A protein surface that mixes hydrocarbon, amide and charged side chains poses a problem of chemical matching, because a binder must cover the nonpolar groups while compensating any polar ones that it removes from water. The largely helical site considered here, on the UPF0223 protein SAS1032 from Staphylococcus aureus, was such a surface, and the binder was a 124-residue nanobody. The structures and binding effects described, however plausible, were computed rather than measured.

The target sequence was: MEYEYPIDLDWSNEEMISVINFFNHVEKYYESGVTAGDFMGAYKRFKEIVPAKAEEKQIFNTFEKSSGYNSYKAVQDVKTHSEEQRVTAKK

The starting nanobody sequence was: EVQLLESGGGEVQPGGSLRLSCAASGFTISDYFMSWYRQAPGKQREWVSIIFYNGFTIYAESVKGRFTISRDNAKNTLYLQMSSLRAEDTAVYYCARIKDFPYVTLDPSSVDYWGQGTLVTVKP

A model of the two together, with the target as the first chain:
Amino acid sequence: MEYEYPIDLDWSNEEMISVINFFNHVEKYYESGVTAGDFMGAYKRFKEIVPAKAEEKQIFNTFEKSSGYNSYKAVQDVKTHSEEQRVTAKK
Amino acid sequence: EVQLLESGGGEVQPGGSLRLSCAASGFTISDYFMSWYRQAPGKQREWVSIIFYNGFTIYAESVKGRFTISRDNAKNTLYLQMSSLRAEDTAVYYCARIKDFPYVTLDPSSVDYWGQGTLVTVKP
């Protein structure tokens, strides 16, 4: 099933690409694994664009509804790893 | 070894159409962000369009509504369908693979592999 990314029409193209890049790292976390440093770098860029926790929560919920991936759990799991470690969602 | 081979460029009249192709080898295109850039004579290379891992697409404002980026994963090939072409679209068009790291931008520095380029000329 195809899914879409949560997009805010107020974002510039650079902001939109950065947000989608973060969600691509969430996808890799669940599908094949990511390097923790790469993931957290993408997340930090996302937080520059979406600094408010309430907005972040809404966007994460929207993405989970469309994709099935839990971005919050991914961020929390990856935070516990060193930058060089490869992290994959546990089953 | 990674290679990107563009084709499909040529001369067209204003209002015409062309389809550019980029055959990729050495990697699977659906695993990367793939993009088209272009460089007009005397100008810096500029971003045209990007297709994301999930197939979502974004376009530069100057081409939005006239160009369509797509891919055929079975052929490992990226496309750019160009229509309603104008003189200002004259440029060398480059297929690009975007670096897999956290600070993706539209600047050409985000590209790790370029194709050789294919020339599109829109006659005045």
């Amino acid at each position: 099933m195809e899914y879409e990314y949560p997009i805010d029409l107020d974002w510039s193209n650079e902001e939109m690409i950065s947000v989608i890049n973060f969600f691509n790292h969430v996808e890799k976390y669940y599908e094949s694994g990511v390097t923790a440093g790469d993931f957290m770098g993408a997340y930090k860029r996302f937080k520059e664009i979406v600094p408010a926790k309430a907005e972040e929560k809404q966007i994460f919920n929207t993405f989970e509804k469309s994709s099935g991936y839990n971005s919050y759990k991914a961020v929390q799991d990856v935070k516990t790893h060193s930058e060089e470690q490869r992290v994959t969602a546990k089953k | 070894e990674v290679q990107l081979l563009e084709s499909g460029g040529g001369e067209v009249q204003p209002g015409g159409s062309l389809r550019l192709s980029c055959a990729a080898s050495g990697f699977t295109i659906s695993d990367y962000f793939m993009s088209w850039y272009r460089q007009a004579p005397g100008k810096q290379r500029e971003w045209v369009s990007i297709i994301f891992y999930n197939g979502f697409t974004i376009y530069a404002e100057s081409v939005k509504g006239r160009f369509t980026i797509s891919r055929d994963n079975a052929k490992n090939t990226l496309y750019l369908q160009m229509s309603s072409l104008r003189a200002e679209d004259t440029a060398v068009y480059y297929c690009a693979r975007i670096k897999d790291f956290p600070y993706v931008t539209l600047d050409p520095s985000s590209v790790d592999y370029w194709g050789q380029g294919t020339l599109v000329t829109v006659k005045p």

Residues were numbered sequentially along each chain, without an antibody numbering scheme. In the starting model, the nanobody's three binding loops, CDR1 to CDR3, gathered around the target helix that carried Ile17, Ile20 and Asn21.

Judged against the starting design, asparagine in place of Phe56 in CDR2 conferred diminished predicted binding. The phenyl ring had rested against target Tyr5 and Ile20, whereas the variant could not be placed reliably on the target. A small polar amide was probably a poor substitute for a ring on this nonpolar patch.

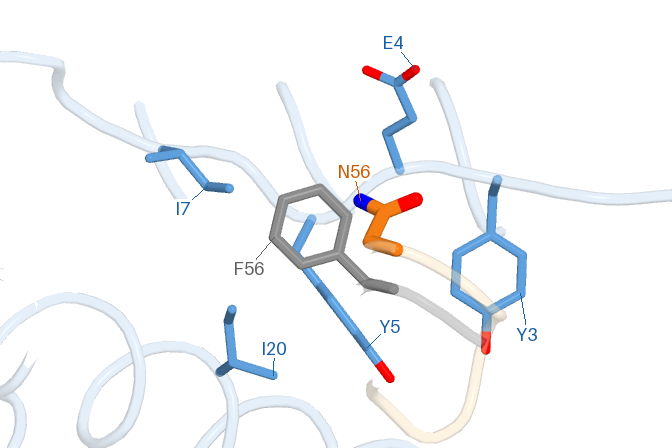
Asparagine (orange) in place of Phe56 (gray), with target residues (blue) including Tyr5, Ile7 and Ile20. Each close-up shows one of several predicted models, with close polar atoms joined by dashes; the discussion ignores those that don't recur across predictions.

Glutamine in place of Phe101 in CDR3 moved predicted binding essentially nowhere. Phenylalanine had only grazed target Asn21, and glutamine grazed Asn21 and His25, suggesting that the ring had contributed little. Here, as after every tie or loss, the mutation was not carried forward.

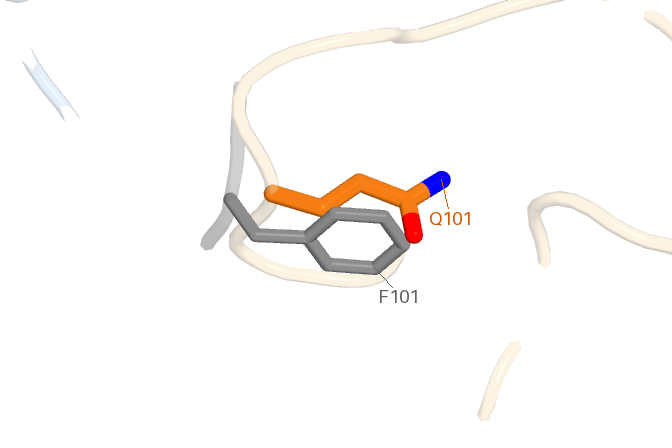
Glutamine in place of Phe101, with no target residue near enough to draw.

Against the starting design, the variant with histidine in place of Phe56 tied on predicted affinity. Histidine kept the contact with target Tyr5 but gave up that with Ile20. Since asparagine had fared worse, a flat ring against Tyr5 appeared to matter more than strict hydrophobicity.

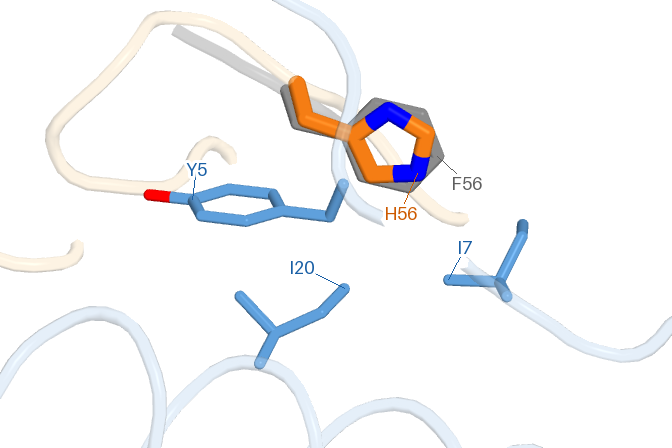
Histidine in place of Phe56, beside target Tyr5, Ile7 and Ile20.

For this binder, leucine in place of Ile29 in CDR1 was predicted to be binding-neutral. Neither isomer made a lasting contact with the target. Some contacts appeared elsewhere, including a hydrogen bond from binder Tyr53 to the backbone of target Asn24, but brought no evident benefit.

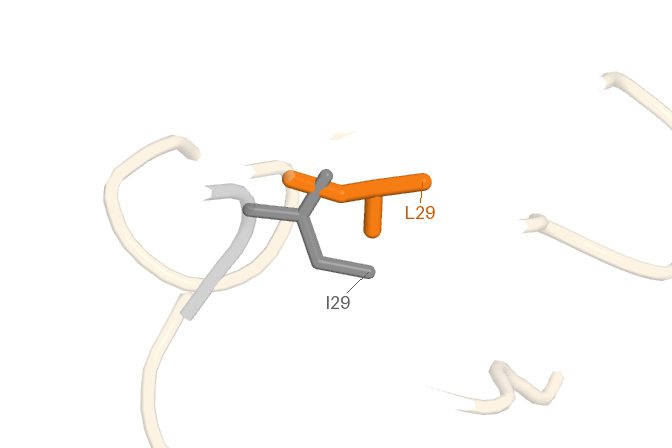
Leucine in place of Ile29, with no target residue within drawing range.

With histidine in place of Leu106 in CDR3, the modelled association deteriorated sharply. Leucine had lain against target Glu14 and Ile17 while its backbone hydrogen-bonded to Glu14, and the variant yielded no dependable arrangement of the complex. A rigid, polar ring may have fitted badly where a branched aliphatic group had sat.

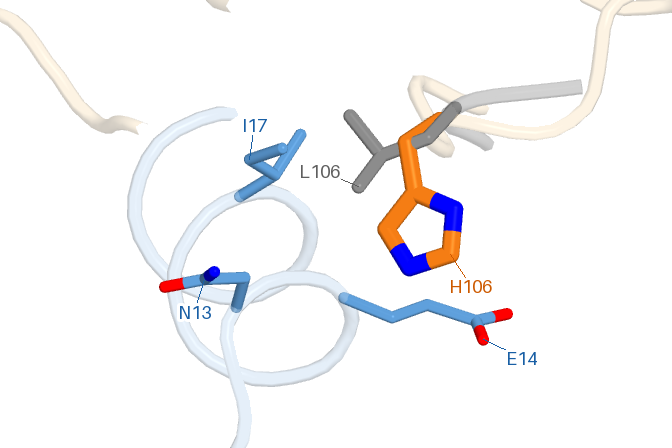
Histidine in place of Leu106, beside target Asn13, Glu14 and Ile17.

Compared with the starting design, glycine in place of Asn54 in CDR2 conferred no appreciable change in predicted binding. Asparagine had leaned on target Tyr5, while glycine merely brushed Met1, Glu2 and Tyr5. The amide side chain therefore seemed dispensable.

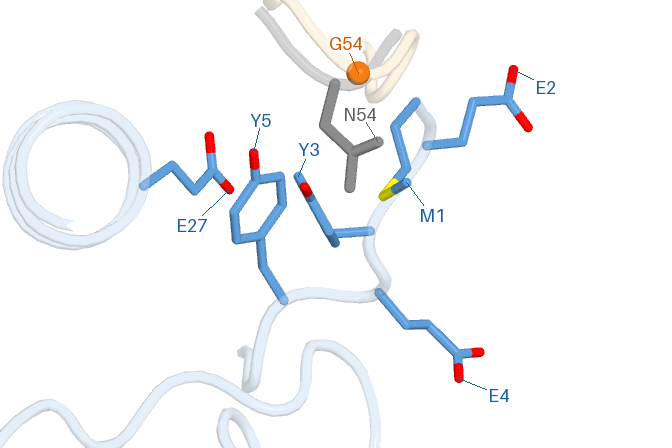
Glycine in place of Asn54, with target residues including Met1, Glu2 and Tyr5.

Glutamine in place of Ile58 in CDR2 pushed predicted binding steeply downward. Isoleucine had sat against target Met16, and with glutamine the model settled on no reliable binding geometry. Setting an amide against methionine would plausibly cost hydration without offering a good hydrogen bond in return.

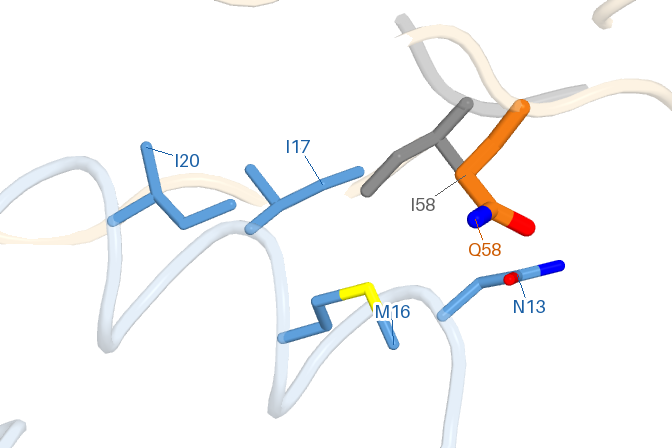
Glutamine in place of Ile58, beside target Asn13, Met16, Ile17 and Ile20.

The next variant combined threonine in place of Tyr53, phenylalanine in place of Asn54 and arginine in place of Leu106, and it lost to the starting design on predicted affinity. On the target, the tyrosine had contacted Asn24, the asparagine Tyr5, and the leucine Glu14 and Ile17. No trustworthy placement emerged for their replacements. The earlier result with histidine at position 106 made the bulky arginine a suspect, but the loss could not be assigned to any one mutation.

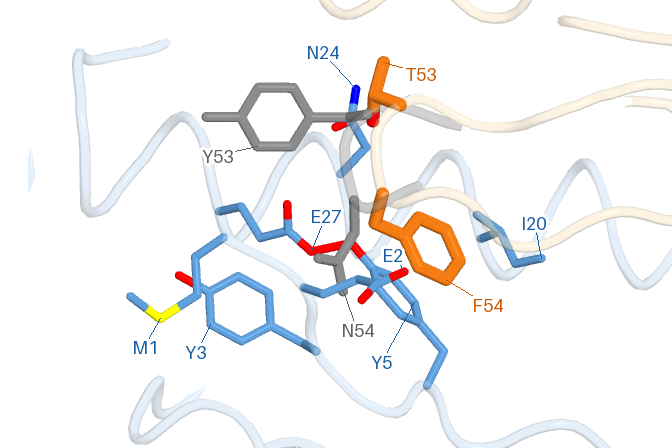
Threonine in place of Tyr53 and phenylalanine in place of Asn54, with target residues including Tyr5, Asn24 and Glu27.

Lysine in place of Asn54 helped predicted binding. Whereas asparagine had touched target Tyr5, lysine lay along target Glu27 and formed a salt bridge with Glu31. Its long, flexible chain presumably delivered a positive charge to an acidic patch that neither asparagine nor glycine could exploit. This variant became the best design so far.

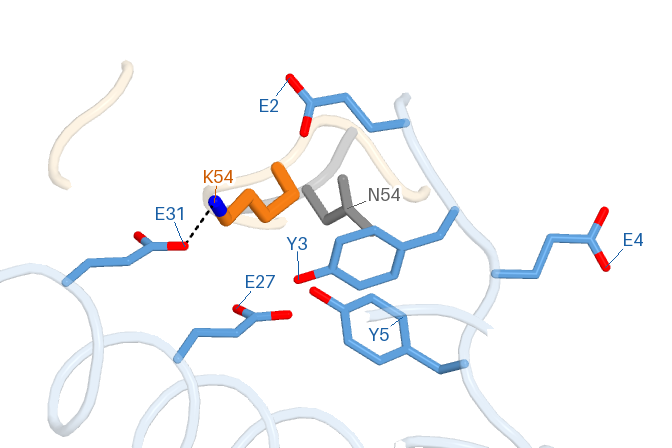
Lysine in place of Asn54, with target residues including Tyr5, Glu27 and Glu31.

With threonine in place of Leu106, the modelled association of the Lys54 design seemed to hold. Leucine in that design touched target Asn13, Glu14 and Ile17. Threonine touched only Glu14, but kept the backbone hydrogen bond and added another through its hydroxyl. That bond may have offset the lost packing, and a compact, branched residue was apparently easier to accommodate than histidine. Leucine was retained.

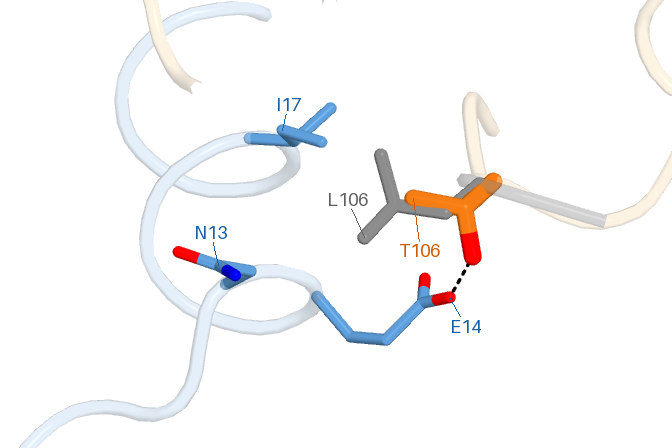
Threonine in place of Leu106, beside target Asn13, Glu14 and Ile17.

Judged against the best design so far, leucine in place of Tyr59 in CDR2 conferred weaker predicted binding. Both residues made only glancing contact with target Asn13, and binder Val104 even gained a backbone hydrogen bond to target Ser18. The contacts did not explain the loss.

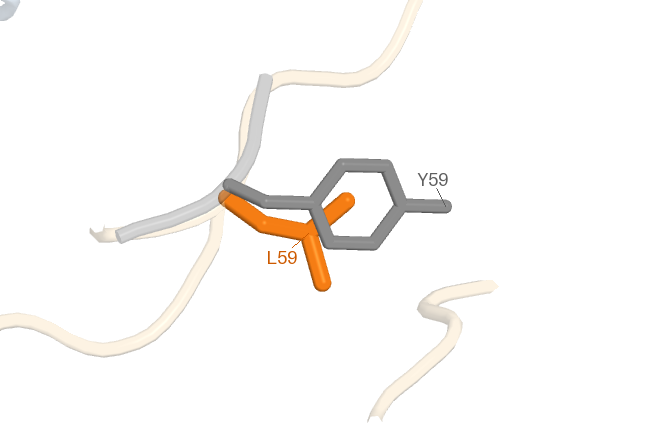
Leucine in place of Tyr59, with no target residue close enough to show.

Tyrosine in place of Ile58 drove predicted binding far downward. It preserved the contact with target Met16 and also touched and hydrogen-bonded to Asn13. Elsewhere, despite some gains, binder Phe33 lost its contact with target Asn21, and hydrogen bonds from binder Tyr53 to target Lys28 and from binder Pro102 to target Asn21 disappeared. The large ring may have shifted the nanobody, gaining local contacts at the expense of more valuable ones.

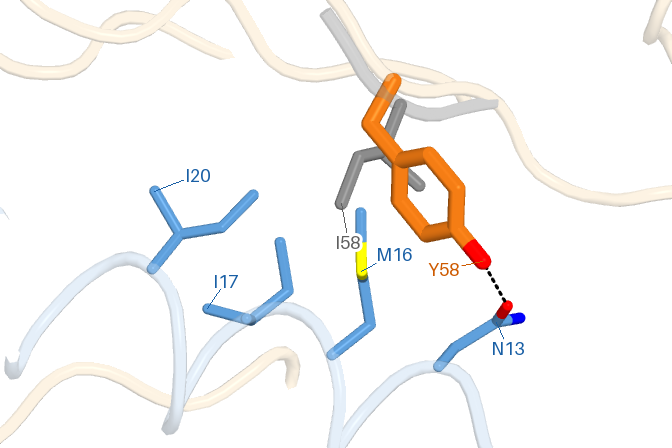
Tyrosine in place of Ile58, beside target Asn13, Met16, Ile17 and Ile20.

Against the best design so far, the variant with lysine in place of Thr105 in CDR3 tied on computed affinity. Each residue scarcely reached target Glu14, and lysine formed no salt bridge. Mere proximity to an opposite charge was apparently insufficient.

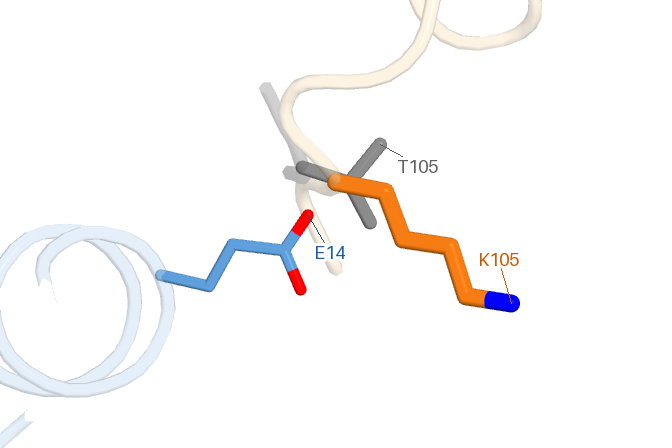
Lysine in place of Thr105, near target Glu14.

For this binder, tryptophan in place of Phe56 hindered predicted binding. Phenylalanine by then contacted target Tyr5, Ile7 and Ile20, and tryptophan kept these while adding Glu4. The local contacts thus offered no explanation, although the larger indole may have fitted less comfortably than the single ring of phenylalanine or histidine.

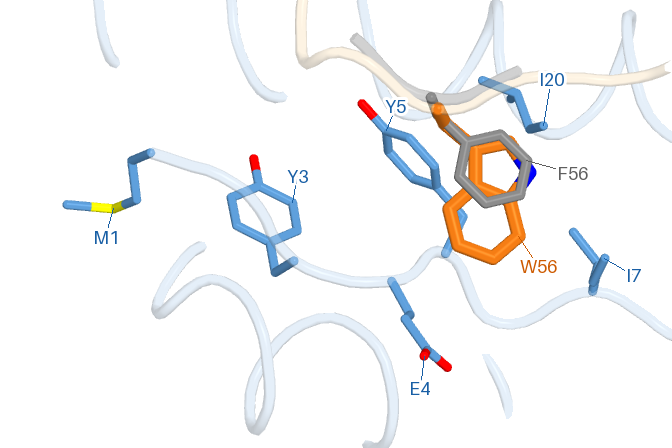
Tryptophan in place of Phe56, with target residues including Glu4, Tyr5, Ile7 and Ile20.

With histidine in place of Tyr59, the predicted association appeared to hold steady. Like tyrosine, histidine only skimmed target Asn13. Taken with the loss for leucine, this hinted that an aromatic ring here supported the nanobody's own structure, although the contacts could not establish that.

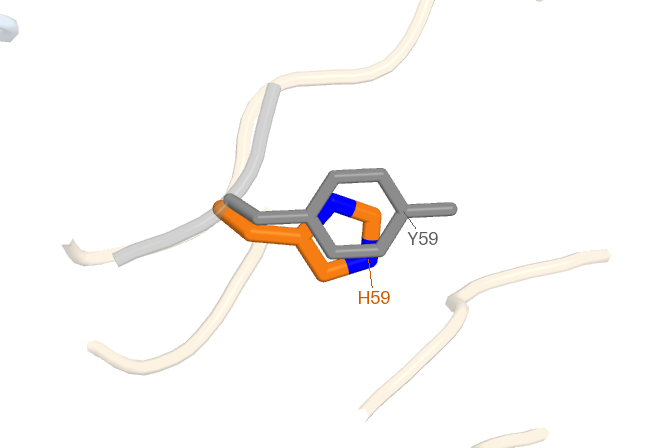
Histidine in place of Tyr59, with no target residue near enough to appear.

Relative to the best design so far, leucine in place of Ile58, glycine in place of Phe101 and asparagine in place of Tyr103 together conferred greatly improved predicted binding. Leu58 reached target Ile17 as well as Met16, keeping that contact aliphatic. In CDR3, Phe101 had only brushed target His25, whereas Gly101 formed a backbone hydrogen bond to target Asn21, perhaps because glycine allowed the loop to bend more freely. Asn103 rested on target Arg45, as tyrosine had. No mutation was tested alone, so none could be given the credit, and all three were carried forward.

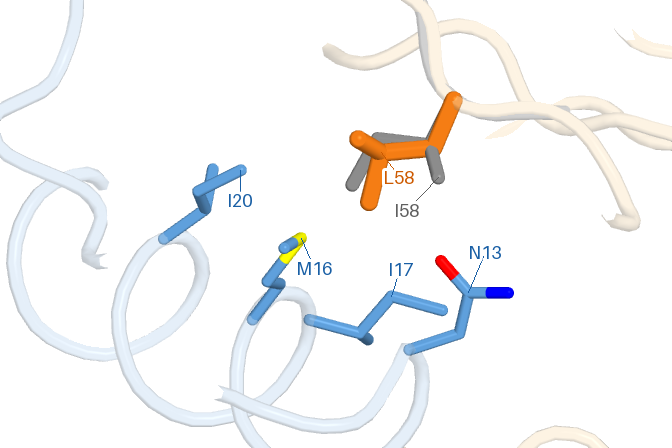
Leucine in place of Ile58, beside target Asn13, Met16, Ile17 and Ile20.

Tyrosine in place of Phe33 in CDR1 pushed predicted binding upward from that design. Phenylalanine had lain against target Asn21 and Asn24, and tyrosine preserved this packing while hydrogen-bonding to both. The added hydroxyl probably gave partners to amides that the bare ring could only cover. The mutation was kept.

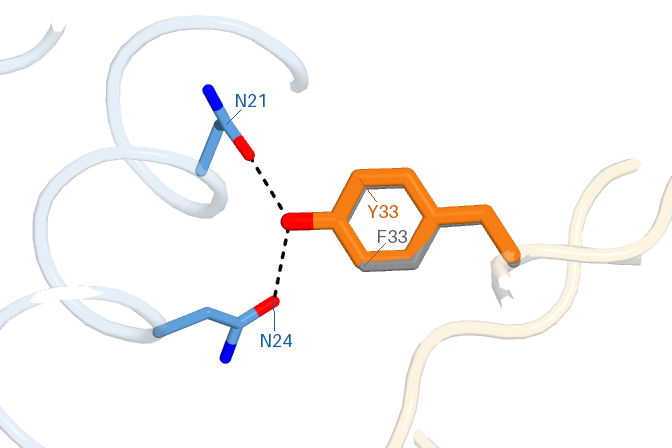
Tyrosine in place of Phe33, beside target Asn21 and Asn24.

The best design overall therefore differed from the start by Tyr33, Lys54, Leu58, Gly101 and Asn103. It was predicted to bind far better than the starting nanobody, and its interface was modelled with confidence.

Its sequence was: EVQLLESGGGEVQPGGSLRLSCAASGFTISDYYMSWYRQAPGKQREWVSIIFYKGFTLYAESVKGRFTISRDNAKNTLYLQMSSLRAEDTAVYYCARIKDGPNVTLDPSSVDYWGQGTLVTVKP

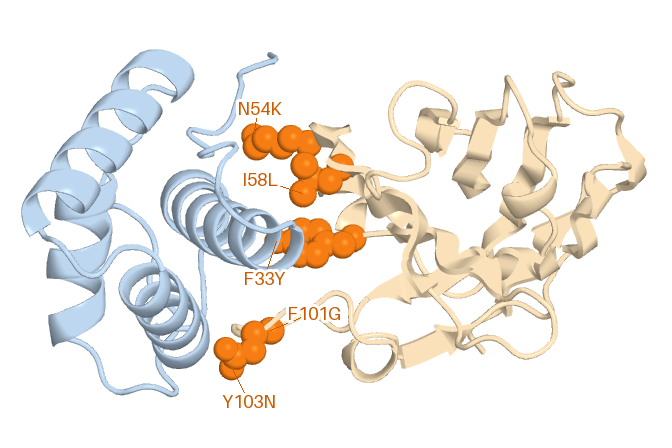
The whole final complex, with the target in pale blue, the binder in pale orange and side chains that differ from the start as orange spheres.

Taken together, the predictions favored a closely fitted nonpolar core with specific polar partners around it. Binder Ile50, Phe52 and Val104 covered target Ile17, although they were never varied. Position 56 was best served by a single aromatic ring against target Tyr5, position 58 by a branched aliphatic side chain against target Met16, and position 106 by leucine or threonine, with the backbone bonded to target Glu14. Around these, the models favored tyrosine at position 33 for target Asn21 and Asn24, a CDR3 backbone able to bond to that same Asn21 through Gly101 and Pro102, and lysine at position 54 reaching target Glu31. They disfavored amides at binder positions 56 and 58, bulkier rings at 56, 58 or 106, and leucine in place of the ring at 59.